The target is an XRE family transcriptional regulator from Paenibacillus.

Target sequence: MYFSRGRSLLKVRLKERGIKQAELARRTGISRQMISQYANNKSSMSVEVMKTISYVLGCHMEDLYQWERHNKE

Starting nanobody, numbered sequentially like the target: QVQLQESGGGLVQAGGSLRLSCAASGSIADVELVGWYRQAPGKQREFVAISNGGLRVYAGSVKGRFTISRDNAKNTVYLQMNSLEPEDTAVYYCNVDKGGREYWGQGTQVTVSA

Every structure and binding effect described here is computed; none of these binders was made or assayed.

The first trial, Glu32→Asn + Ile50→Phe, is predicted to bind far worse than the starting nanobody. Originally, Glu32 in CDR1 forms a salt bridge with target Arg7, and Ile50 in CDR2 rests against target Lys15. The variant has no reliable docked structure, so lost charge and added bulk are both possible causes.

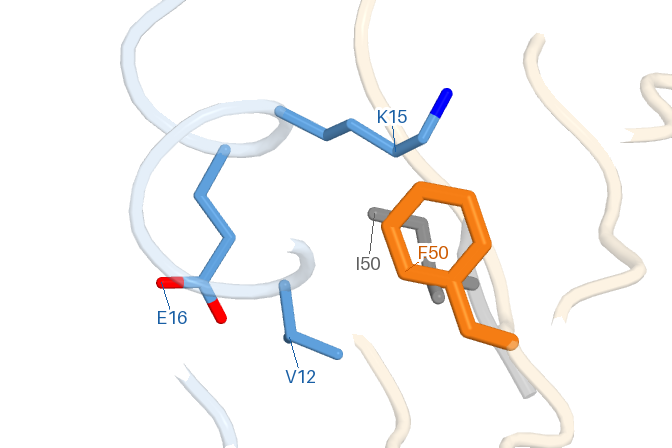
Ile50→Phe near target Val12, Lys15 and Glu16, with the old side chain gray, the new one orange and target residues blue. Dashes in these pictures mark polar contacts in a single prediction; the text follows the consensus of the predictions, so the two can differ.

In the second trial, Gly53→Asp + Val57→Tyr, both in CDR2, is inferior by the score. Asp53 forms a salt bridge with target Arg7, but Glu32 loses its own, so one ion pair merely replaces another. Tyr57 touches target Val12 where the valine touched Glu16, and binder Leu55 shifts from target Leu9 to Gln66.

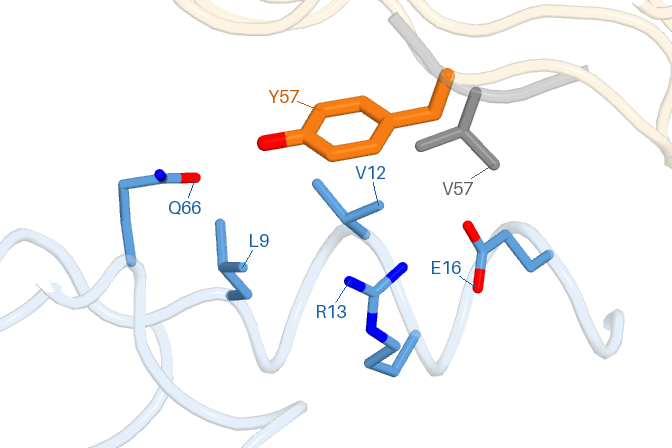
Val57→Tyr beside target Leu9, Val12 and Glu16.

Asn52→Ser + Gly53→Tyr is predicted to be neutral. The shorter Ser52 all but loses contact with target Val12, while Tyr53 lies against target Arg7, which glycine only grazed. Gain and loss may cancel. Binder Glu32 also switches its salt bridge from Arg7 to target Lys11.

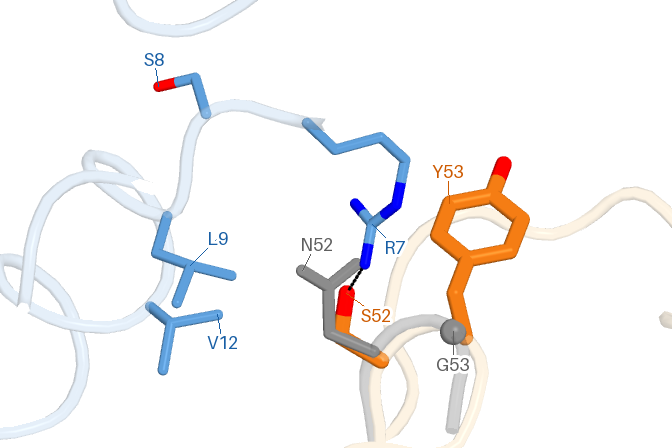
Asn52→Ser + Gly53→Tyr with target Arg7 and Val12.

The next trial, Leu33→Arg + Gly54→Leu + Glu102→Arg, is predicted to be strongly deleterious, and its placement on the target is uncertain. Binder Leu33 had packed against target Lys11 and Lys15, and Glu102 in CDR3 had paired with Lys15. Two arginines facing these lysines plausibly cause repulsion, although Leu54, replacing a glycine near target Arg7, may also contribute.

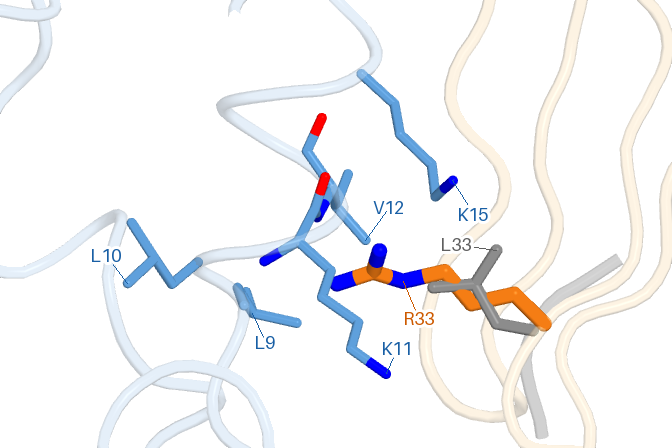
Leu33→Arg, overlaid on the earlier pose, near target Lys11 and Lys15.

With Leu55→Gln + Val57→Lys, the nanobody is predicted to bind much worse, and no dependable complex emerges. Leu55 had covered target Leu9, and Val57 had touched target Glu16. Lysine could in principle pair with that glutamate, but the loss of two hydrophobic side chains probably matters more.

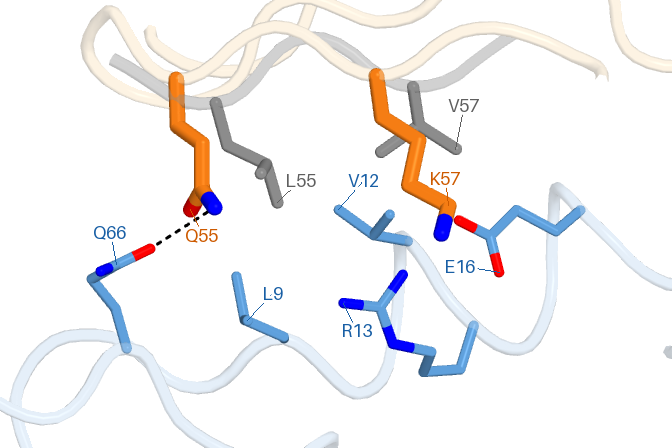
Leu55→Gln + Val57→Lys near target Leu9, Val12 and Glu16.

Ile50→Lys + Gly53→Tyr is far inferior by the score and yields no trustworthy pose. Tyr53 was tolerated alongside Ser52, so suspicion falls on Lys50, which puts a positive charge where isoleucine packed against target Lys15.

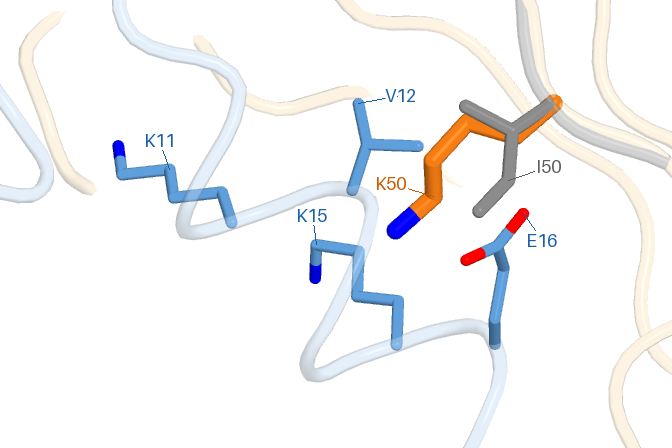
Ile50→Lys, superimposed on the earlier pose, with target Val12, Lys15 and Glu16.

The seventh trial, Leu33→Phe + Val57→Phe, is predicted to bind better and replaces the starting design as the current lead. Phe33 keeps the contacts with target Lys11 and Lys15 and adds Val12, while Phe57 leaves target Glu16 for Leu9 and Val12. Covering these nonpolar residues with aromatic rings is a likely source of the gain. Elsewhere in the binder, Glu32 trades target Arg7 for Lys11, framework Tyr37 hydrogen-bonds to the Lys15 backbone, and the Asn52 backbone bonds to Arg7. Binder Leu55 and Asp97 lose their packing on Leu9 and Lys11, respectively.

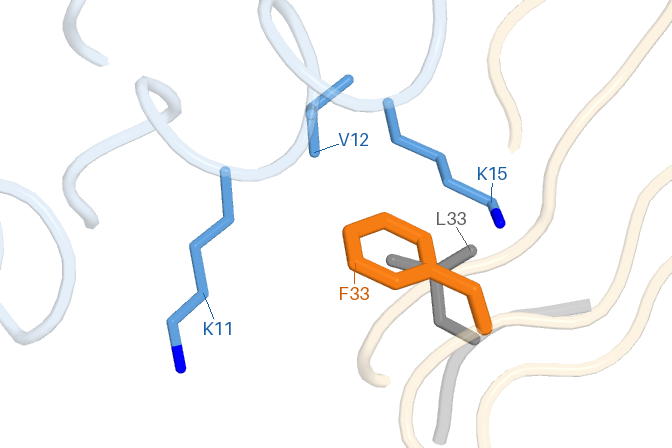
Leu33→Phe with target Lys11, Val12 and Lys15, the old binder laid onto the new pose.

Applied to the current lead, Glu32→Asp + Phe33→Leu + Asn52→Ala is about level by the score and is not kept. Leu33 reaches the same target residues as phenylalanine, suggesting that this ring is dispensable. Asp32 pairs with target Arg7 instead of Lys11. Ala52 gives up the hydrogen bonds to Arg7 and most of the contact with target Val12, and binder Tyr37 and Asn95 lose their bonds to target Lys15, all at little apparent net cost.

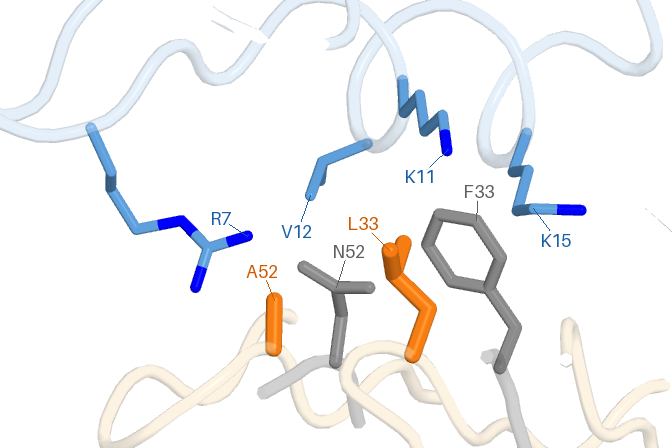
Phe33→Leu + Asn52→Ala among target Arg7, Lys11, Val12 and Lys15.

Phe33→Tyr + Glu102→Tyr is predicted to be highly deleterious. Tyr33 preserves the packing on target Lys11, Val12 and Lys15, but Tyr102 offers only a hydrogen bond to Lys15, where glutamate formed salt bridges with both Lys15 and Lys20. The Glu32 bridge to Lys11 and the Asn95 bond to Lys15 also vanish. Lost charge pairing is the likeliest explanation, though the hydroxyl of Tyr33 may play a part.

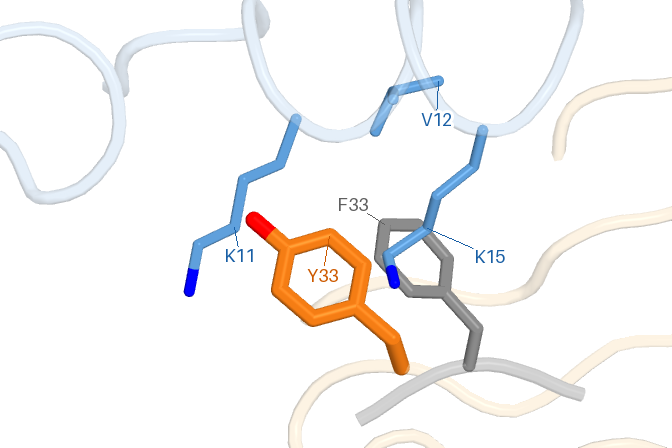
Phe33→Tyr against target Lys11, Val12 and Lys15.

The tenth trial, Glu32→Gln + Leu55→Phe, is predicted to bind far worse, with no well-defined complex. Glutamine keeps the shape of Glu32 but lacks the charge that paired with target Lys11. Phenylalanine also adds bulk where Leu55 now rests on target Arg7, and the two effects cannot be separated.

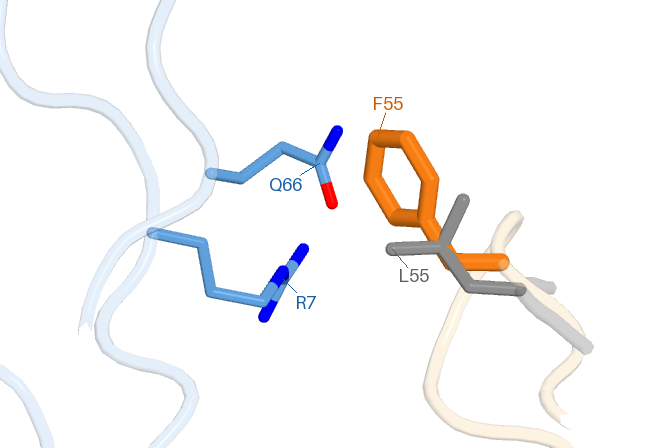
Leu55→Phe beside target Arg7 and Gln66.

Glu32→Lys + Phe57→Tyr + Asn95→Thr is much inferior by the score, and the variant does not dock convincingly. Lys32 reverses the charge facing target Lys11, Tyr57 brings a hydroxyl to the nonpolar contact with target Leu9 and Val12, and Thr95 replaces a CDR3 residue that hydrogen-bonded to target Lys15. Charge reversal is the most obvious suspect.

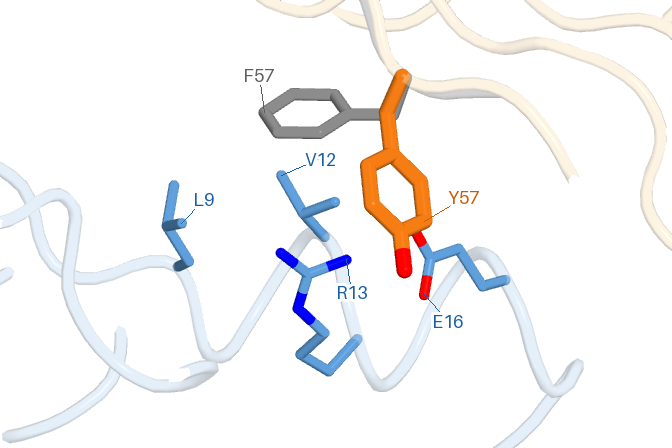
Phe57→Tyr, overlaid on the earlier pose, near target Leu9 and Val12.

For Phe33→Trp + Gly53→Tyr, the predicted effect is severely deleterious, with no credible binding mode. Since Tyr53 has been accommodated next to target Arg7 once before, tryptophan may simply be too large for the space that Phe33 fills against target Lys11, Val12 and Lys15.

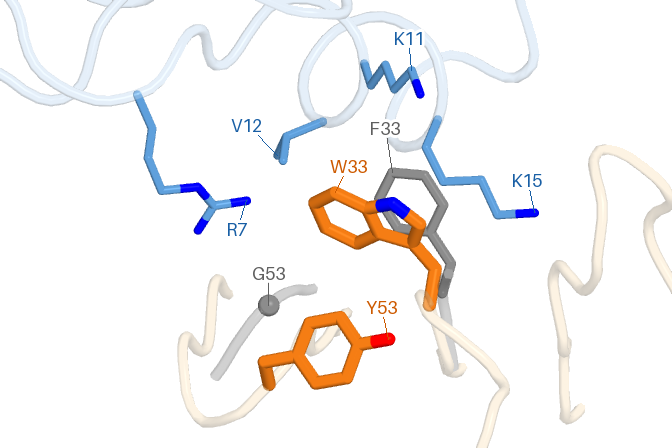
Phe33→Trp + Gly53→Tyr, placed on the earlier pose, with target Arg7, Lys11, Val12 and Lys15.

The variant with Glu32→Asp + Gly53→Pro + Leu55→Ser is predicted to bind much worse, and its orientation is unresolved. Asp32 retains the charge that paired with target Lys11 and was tolerated earlier, which points toward the CDR2 swaps. Proline restricts a backbone that glycine left flexible, and serine removes the leucine that lay on target Arg7.

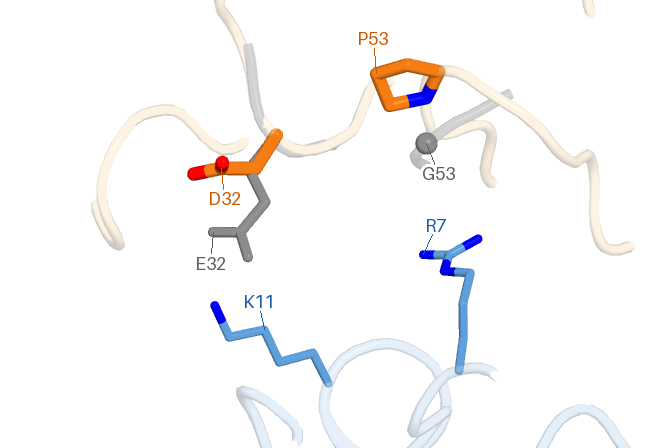
Glu32→Asp + Gly53→Pro, superimposed on the earlier pose, near target Arg7 and Lys11.

In the fourteenth trial, Phe33→Leu + Asn52→Tyr + Gly53→Tyr is superior by the score and becomes the current lead. Tyr52 exchanges the hydrogen bonds to target Arg7 for packing across Arg7, Leu9 and Val12, and Tyr53 also lies against Arg7. Leu33 now packs only on target Lys15. Leu33 and Tyr53 each appeared in a neutral combination, so Tyr52 is the probable driver, although no variant isolates it.

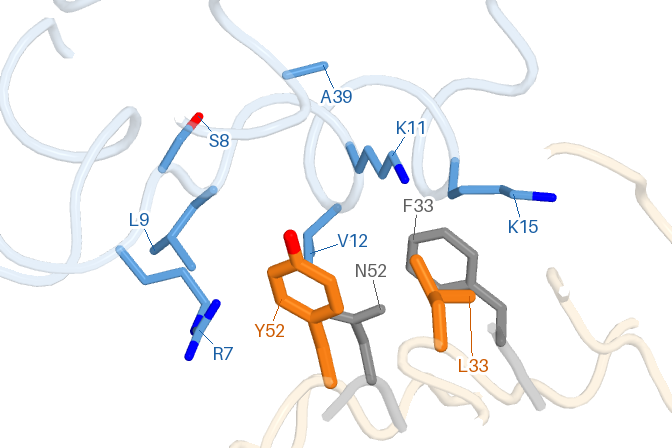
Phe33→Leu + Asn52→Tyr with target Arg7, Leu9, Val12 and Lys15.

Glu32→Asp + Gly100→Asp is predicted to be beneficial, and both swaps enter the current lead. The shorter Asp32 loses some packing on target Lys11 but keeps the salt bridge. In CDR3, where Gly100 made no consistent contact, aspartate hydrogen-bonds to target Gln21, Ser36 and Asn40, and this new polar anchor plausibly accounts for the gain. Binder Leu33 also regains target Val12, and binder Asp97 packs against Lys11 and Lys15.

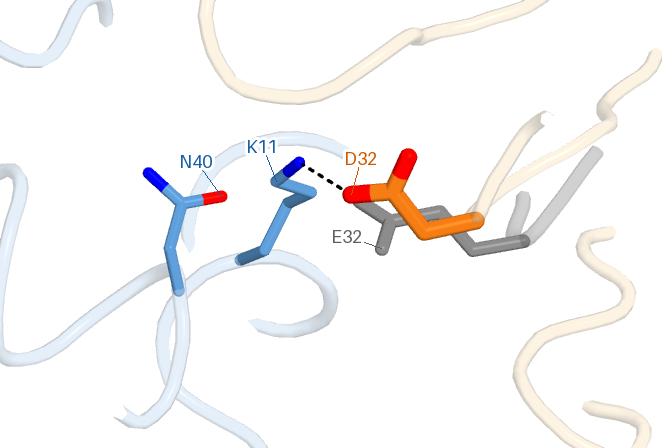
Glu32→Asp with target Lys11 and Asn40.

Tyr52→Ser + Tyr53→Pro + Leu55→Ser is predicted to bind worse than the current lead. Tyr52 had spanned target Arg7, Leu9, Lys11 and Val12, whereas serine makes no lasting contact. Pro53 still touches Arg7, and Ser55 hydrogen-bonds to target Gln66, on which leucine had packed. Binder Asp97 gains a salt bridge with Lys11, but Tyr37 and Asp100 lose their bonds to target Lys15 and Gln21. The new polar contacts seem not to repay these losses.

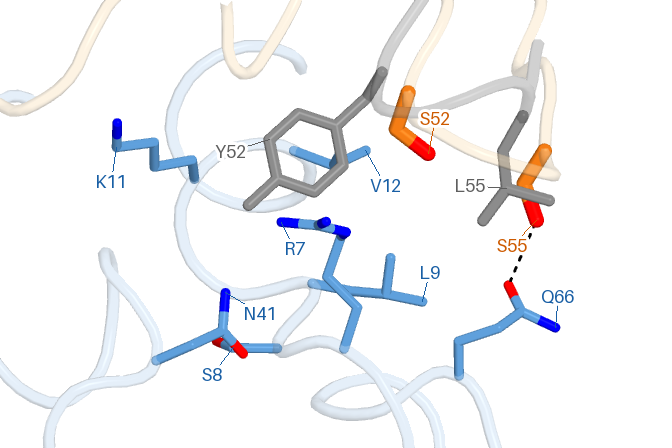
Tyr52→Ser + Leu55→Ser near target Arg7, Leu9, Val12 and Gln66.

The best design overall is therefore that of the fifteenth trial, which differs from the start by Glu32→Asp + Asn52→Tyr + Gly53→Tyr + Val57→Phe + Gly100→Asp. It is predicted to bind far better than the starting nanobody, and its interface is modelled with confidence.

Final sequence: QVQLQESGGGLVQAGGSLRLSCAASGSIADVDLVGWYRQAPGKQREFVAISYYGLRFYAGSVKGRFTISRDNAKNTVYLQMNSLEPEDTAVYYCNVDKGDREYWGQGTQVTVSA

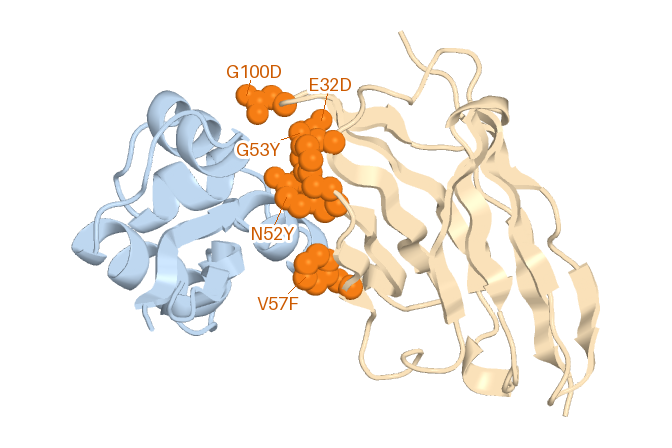
The final complex, with the target pale blue, the binder pale orange and the side chains that differ from the start as orange spheres.

On this target, the predictions favor a nonpolar core bordered by acidic residues. Binder Tyr52 and Phe57 cover target Leu9 and the helical Val12, while Tyr52 and Tyr53 lie against Arg7 on a neighboring strand. Medium-sized hydrophobic residues complete the core, with Leu33 and Ile50 on target Val12 and Lys15, and Leu55 on target Gln66. Phenylalanine also serves at position 33. From the framework, Tyr37 bonds to the Lys15 backbone and Phe47 rests on target Glu16.

Around this core, the target's lysines call for negative charge: binder Asp32 pairs with Lys11, Asp97 with Lys15, and Glu102 with Lys15 and Lys20. Binder Asn95 adds a hydrogen bond to Lys15, and Asp100 reaches the polar group of target Gln21, Ser36 and Asn40.

The predictions disfavor positive charge at binder positions 32, 33, 50, 57 and 102, loss of the acid at 32 or 102, oversized residues at 33 or 50, and polar replacements for Leu55. Because every trial combined several swaps, these preferences are inferences from combinations, and they remain to be tested by experiment.